Q: An arginine sits on a strand of this site, beside loops rich in proline and glycine. It belongs to the target, a carbonic anhydrase/acetyltransferase-like protein of the isoleucine patch superfamily, and the binder is a nanobody.

Target sequence, possibly a single domain: MGFRVLEGARIVGNVRIGDGSSVWYNAVLRGDLEPIEIGRCSNIQDNCVVHTSRGYPVRVGDCVSVGHAAVLHGCIVADNVLIGMNSTILNGAVIGENSIVGAGAVVTSGKEFPPGSLIIGTPARAVRELSDEEIESIRDNARRYALLAHE

Starting nanobody: QVQLVESGGGLVQAGGSLKVSCAASGRTFLDYSMAWFRQAPGKEREFVSGIKVYGGADYADSVKGRFTISRDNTKNTVSLQMDSLKPEDTAVYYCAAIKYGSKVLSDPSSYDYWGQGTQVTVSS

Here is the predicted structure of the unmutated complex.
Amino acid sequence: MGFRVLEGARIVGNVRIGDGSSVWYNAVLRGDLEPIEIGRCSNIQDNCVVHTSRGYPVRVGDCVSVGHAAVLHGCIVADNVLIGMNSTILNGAVIGENSIVGAGAVVTSGKEFPPGSLIIGTPARAVRELSDEEIESIRDNARRYALLAHE
Amino acid sequence: QVQLVESGGGLVQAGGSLKVSCAASGRTFLDYSMAWFRQAPGKEREFVSGIKVYGGADYADSVKGRFTISRDNTKNTVSLQMDSLKPEDTAVYYCAAIKYGSKVLSDPSSYDYWGQGTQVTVSS
């Protein structure tokens, strides 16, 4: 099983994408300065931008959903994370596993969040821990996108 | 699972320099912060230096200004350049790895993966 790339998406440079993952309409993944590594069963949704800076490669883990029009720039997103639509994650930021970044949030440079965080705002802050139900919903969303990509 | 293999240990005279390296394999190197610990005979394992994925480094007070940690994310290696070596630096040097996202680099109990170690001996 490989990964899927939908119409209009642009993948440039050193980009690795794991099995079961998908890159959706008009997304741009540009690993020209540093590599981009995307794990298994993750989805990079419509109009997302993933780019790097020197010294700041991008890592996206397994079962990650990156919501529409999000910007990931030189950051690490661990396993089973939901990145809300229209959010921005800046150089050196680290989003711990089993976390949710709220829609429209701005995670500023170098900010690190522990596992299980609900992260919201501009600038983003961890406001509470996620419940087990919320953590499972992230996995469910990644599964849904994997099914949709193979229709 | 990541596997760690140290190299570069040996015998060196006091005041000399030595570089130890640790090669990581098996999993994505960008998932890990890396550290060097050391253990001399009859002593507990102690923190030497650690480095985050994006290069933020930390050092034990006893080695600051003499040791330099670095990582190469394209070769999947972490290195420790040891200058101005002293007999008290004699130890087995261990490479360790921990997934990013919450833990203090200097706490050995936090590390999930360890190498077998490489002996550094500093003669007076």

How should the answers be read?

A: Every structure and binding outcome here is computed, not measured. Each candidate makes a substitution in the baseline, the best design so far, and is compared with it. Residues are numbered sequentially along each chain, with no antibody numbering scheme.

Q: What does G101A do in the nanobody's CDR3?

A: Predicted affinity is essentially unchanged. Gly101 only grazes the target's Pro115, and alanine finds no lasting contact. The binder's Tyr100 also stops packing against the target's Ile76, at no apparent cost. The baseline keeps glycine.

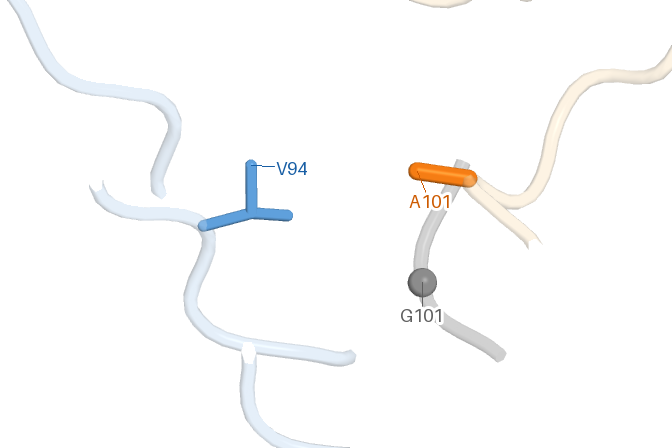
G101A near the target's Val94, with the old side chain in gray, the new one in orange and target residues in blue. Dashes in these pictures mark polar contacts in a single prediction; a bond that most other predictions lack is treated as absent in the text.

Q: And D31Q, in CDR1?

A: It decreases predicted affinity. Asp31 forms a salt bridge with the target's Arg59, whereas the glutamine version cannot be placed on the target with confidence. Losing the negative charge is a likely cause, though the longer side chain could also matter. Aspartate stays.

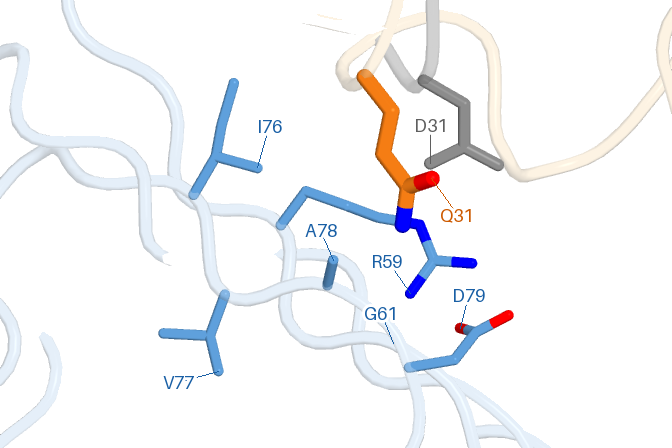
D31Q, with target residues including Arg59, Ile76 and Asp79.

Q: How does L30Y fare, one position earlier?

A: Predicted affinity decreases, so leucine remains. Leu30 lies against the target's Pro57 and Arg59, where it can cover the proline ring and the arginine's hydrocarbon stem. Tyrosine yields no reliable model of the complex. Its large, rigid ring may fit this spot poorly.

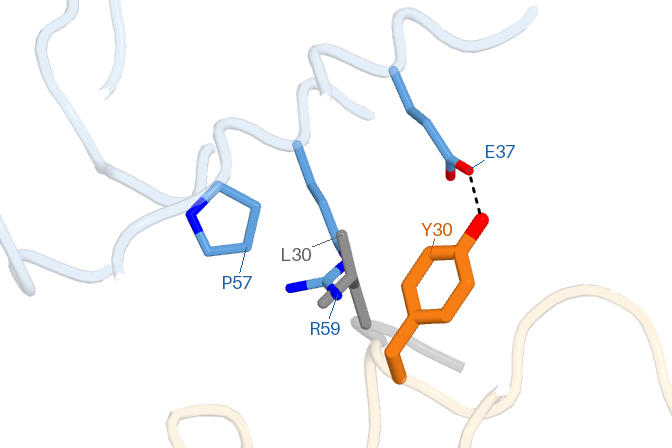
L30Y beside the target's Glu37, Pro57 and Arg59.

Q: What comes of P108L in CDR3?

A: There is no real change in predicted affinity. Neither proline nor leucine makes steady contact with the target, so the added hydrophobic surface has no evident partner. The substitution is not carried forward.

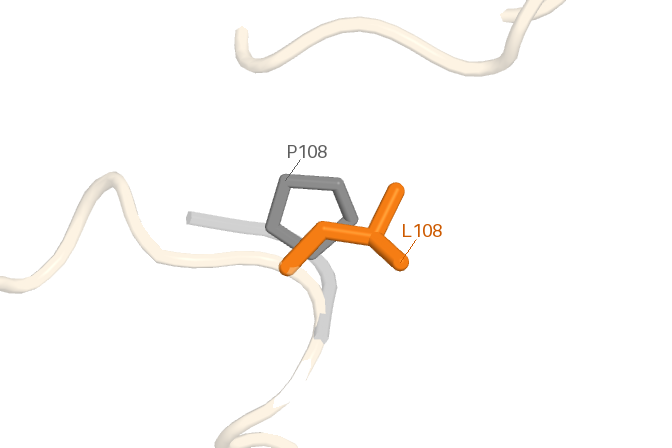
P108L, with no target residue near enough to be drawn.

Q: What about Y54L in CDR2?

A: Predicted affinity decreases sharply. Tyr54 nestles among the target's Tyr56, Pro57, Cys75, Ile76 and Gly92, and hydrogen-bonds to the backbone of Pro57, Gly74, Cys75 and Ile76. With leucine, the binding arrangement becomes uncertain. Leucine is hydrophobic but has neither a flat ring nor a hydroxyl, which suggests that hydrophobicity alone is not enough here. The baseline keeps tyrosine.

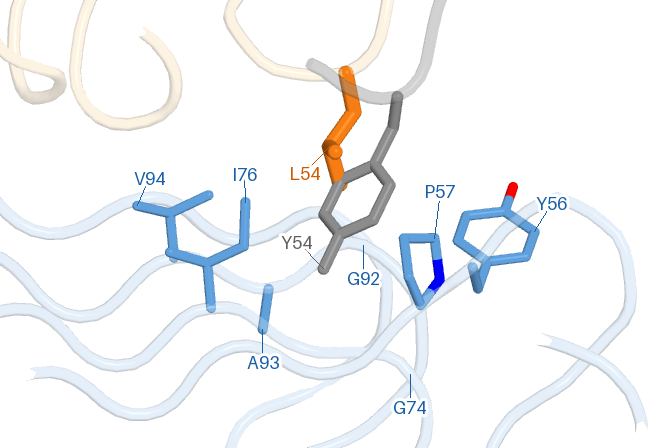
Y54L among target residues including Tyr56, Pro57, Gly74, Ile76 and Gly92.

Q: Does S102R, in CDR3, make a difference?

A: Predicted affinity holds about level. Ser102 just brushes the target's Pro114, and arginine settles on no partner despite its reach and charge. Serine is retained.

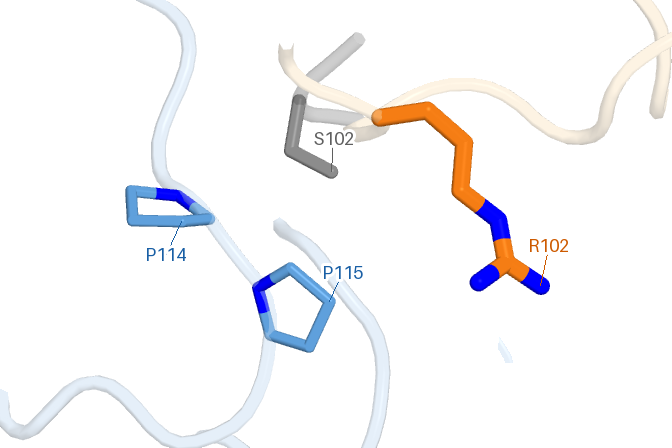
S102R near the target's Pro114 and Pro115.

Q: What happens with T28S in CDR1?

A: Predicted affinity increases. Thr28 rests against the target's Arg59, while Ser28 makes a hydrogen bond to the target's Glu37. Serine keeps the hydroxyl but lacks threonine's methyl group, which may let it turn toward the carboxylate more easily. This candidate becomes the baseline.

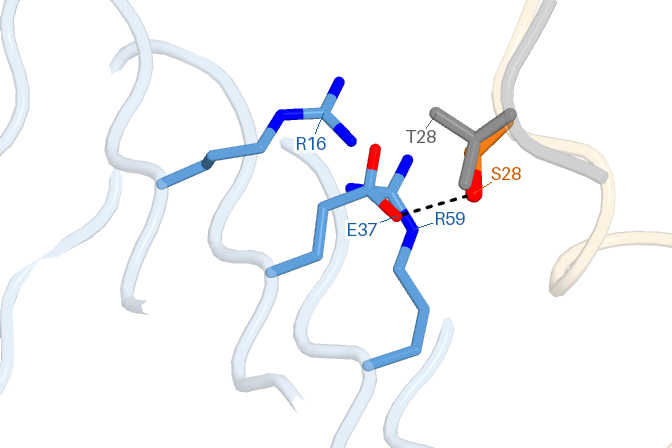
T28S with the target's Arg16, Glu37 and Arg59.

Q: And S28E at that same position?

A: It brings a large decrease in predicted affinity. Serine's hydrogen bond to the target's Glu37 gives way to a complex that cannot be modelled with confidence. Glutamate might seem a good partner for the target's Arg59, but it probably brings extra bulk and a repelling charge close to Glu37. Ser28 stays.

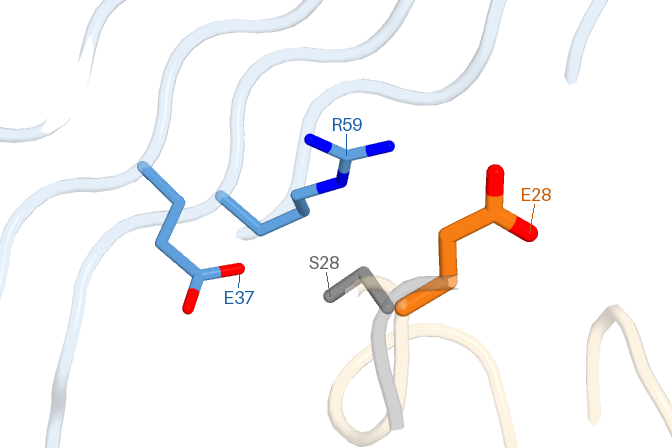
S28E beside the target's Glu37 and Arg59.

Q: What is the effect of L30Q in CDR1?

A: Predicted affinity decreases. Glutamine still leans on the target's Arg59 but gives up leucine's contact with Pro57. Farther away, the binder's Lys52 and Lys99 lose their salt bridges to the target's Glu112 and Asp79, and the binder's Val53 leaves the target's Ile76. Taken with the tyrosine result, this suggests that a medium-sized aliphatic side chain helps seat the whole nanobody. Leucine is kept.

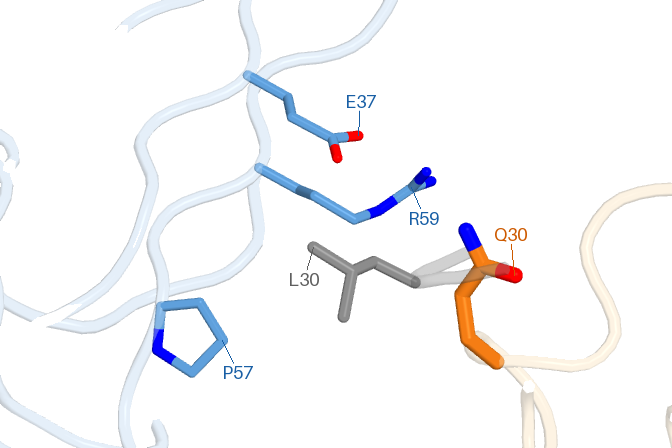
L30Q next to the target's Glu37, Pro57 and Arg59.

Q: How does Y100V turn out in CDR3?

A: Predicted affinity increases greatly, and this candidate is the new baseline. Tyr100 spreads over the target's Ile76, Ala78 and Val94, whereas valine touches only Val94. The binder's Lys99 trades its salt bridge with the target's Asp79 for packing against Glu97, and the binder's Asp31 ends up near the like-charged Asp79. These contacts do not readily explain so large a gain. Perhaps the compact side chain lets the loop settle more comfortably.

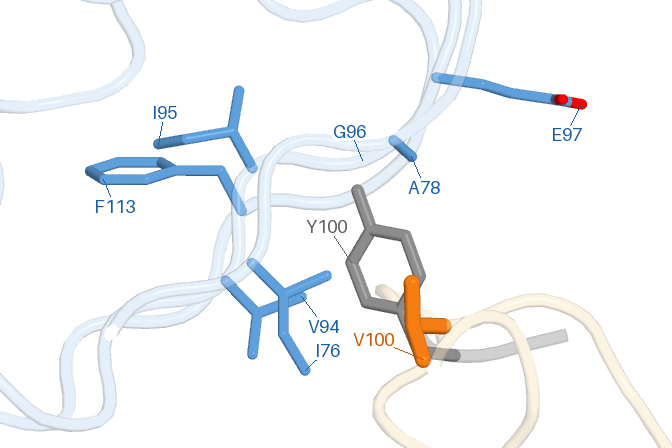
Y100V with target residues including Ile76, Ala78, Val94 and Glu97.

Q: What does Y54Q do in CDR2?

A: The result is a steep decrease in predicted affinity. Of tyrosine's broad packing, glutamine retains only the contact with the target's Gly92, and the hydrogen bonds to the backbone of Pro57, Gly74 and Cys75 disappear. Since neither leucine nor glutamine can stand in, the site seems to need ring-like bulk and a well-placed polar tip together. Tyr54 remains.

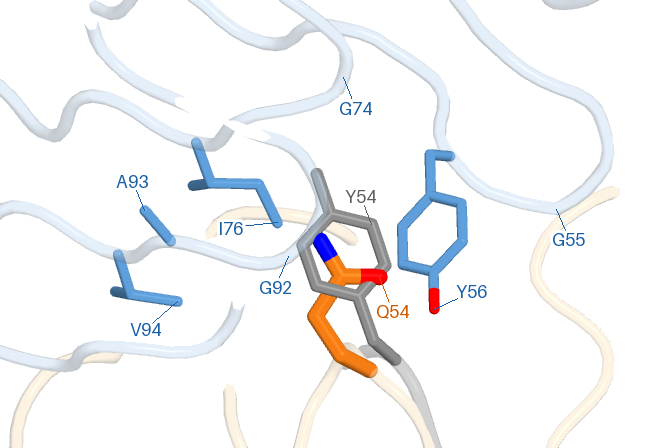
Y54Q among target residues including Tyr56, Gly74, Ile76 and Gly92.

Q: And K52R, in the same loop?

A: Predicted affinity barely moves. Arginine preserves the salt bridge that lysine makes with the target's Glu112, so either positive side chain appears to serve. Elsewhere, the binder's Arg27 loses a salt bridge to the target's Asp79 but also escapes the like charge of Arg59, changes that may offset each other. The baseline keeps lysine.

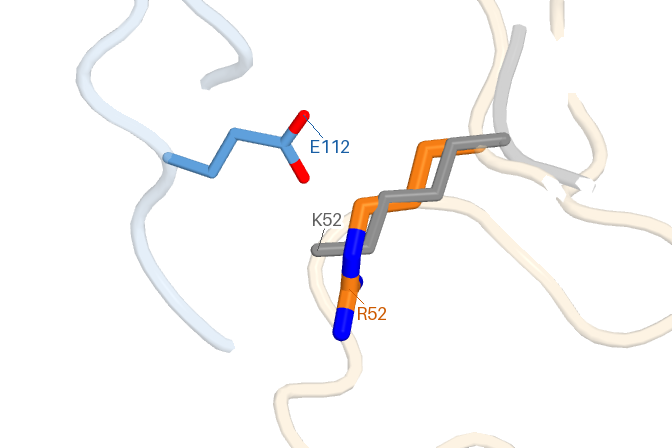
K52R with the target's Glu112.

Q: What follows from D31N in CDR1?

A: Predicted affinity decreases. Asparagine hydrogen-bonds to the target's Arg59 in place of aspartate's salt bridge, and the binder's Lys99 no longer packs against the target's Glu97. Asparagine is nearly the same shape as aspartate, so this result and the glutamine one both point to the charge. Pairing with Arg59 apparently outweighs any repulsion from the target's Asp79, and Asp31 stays.

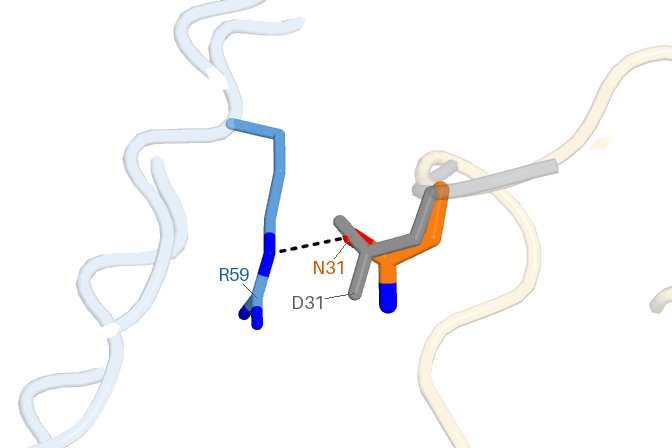
D31N with the target's Arg59.

Q: What about S28T, which restores the starting residue?

A: That substitution decreases predicted affinity. Both side chains pack against the target's Arg59 in this baseline, but threonine hydrogen-bonds to Arg59, while serine does so to Glu37. The preference for serine thus holds with Val100 present, plausibly because Glu37 is the better partner for the hydroxyl. Serine is retained.

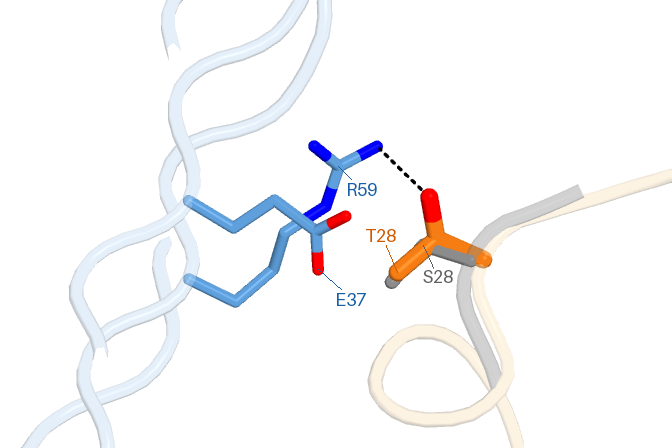
S28T beside the target's Glu37 and Arg59.

Q: How does K103N fare in CDR3?

A: It leaves predicted affinity much as it is. Lys103 has only a glancing contact with the target's Glu112, and asparagine has no stable contact, so this charge seems to contribute little. The baseline is unchanged.

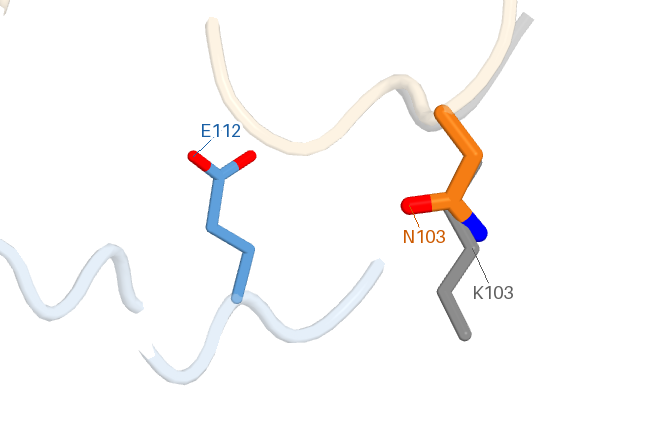
K103N near the target's Glu112.

Q: Which design comes out best overall?

A: The one carrying T28S and Y100V. Its predicted affinity is far higher than that of the starting nanobody, and its interface is modelled with confidence.

Final sequence: QVQLVESGGGLVQAGGSLKVSCAASGRSFLDYSMAWFRQAPGKEREFVSGIKVYGGADYADSVKGRFTISRDNTKNTVSLQMDSLKPEDTAVYYCAAIKVGSKVLSDPSSYDYWGQGTQVTVSS

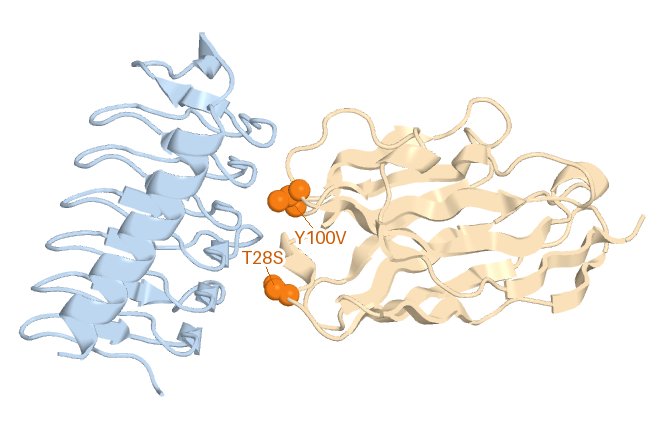
The whole final complex, with the target in pale blue, the binder in pale orange and the side chains that differ from the start as orange spheres.

Q: So what does this target want from a binder?

A: The predictions favor a tyrosine at binder position 54, packed among the target's Tyr56, Pro57, Ile76 and Gly92 and hydrogen-bonded to the loop backbone. Around the target's Arg59, they favor a small hydroxyl at binder position 28 to reach Glu37, leucine at 30 to cover Pro57, and a negative charge at 31 for the salt bridge. At binder position 100, compact valine against the target's Val94 is much preferred to tyrosine, even though it touches less of the surface.

Lysine and arginine serve about equally at binder position 52, opposite the target's Glu112. The final model also pairs the binder's Arg27 with the target's Asp62 and Asp79, Lys99 with Glu97, and Val53 with Ile76, though no substitution tests these directly.

The predictions argue against leucine or glutamine at binder position 54, glutamate or threonine at 28, tyrosine or glutamine at 30, and neutral amides at 31. The substitutions at 101, 102, 103 and 108, which have little or no contact with the target, offer no clear gain in predicted affinity.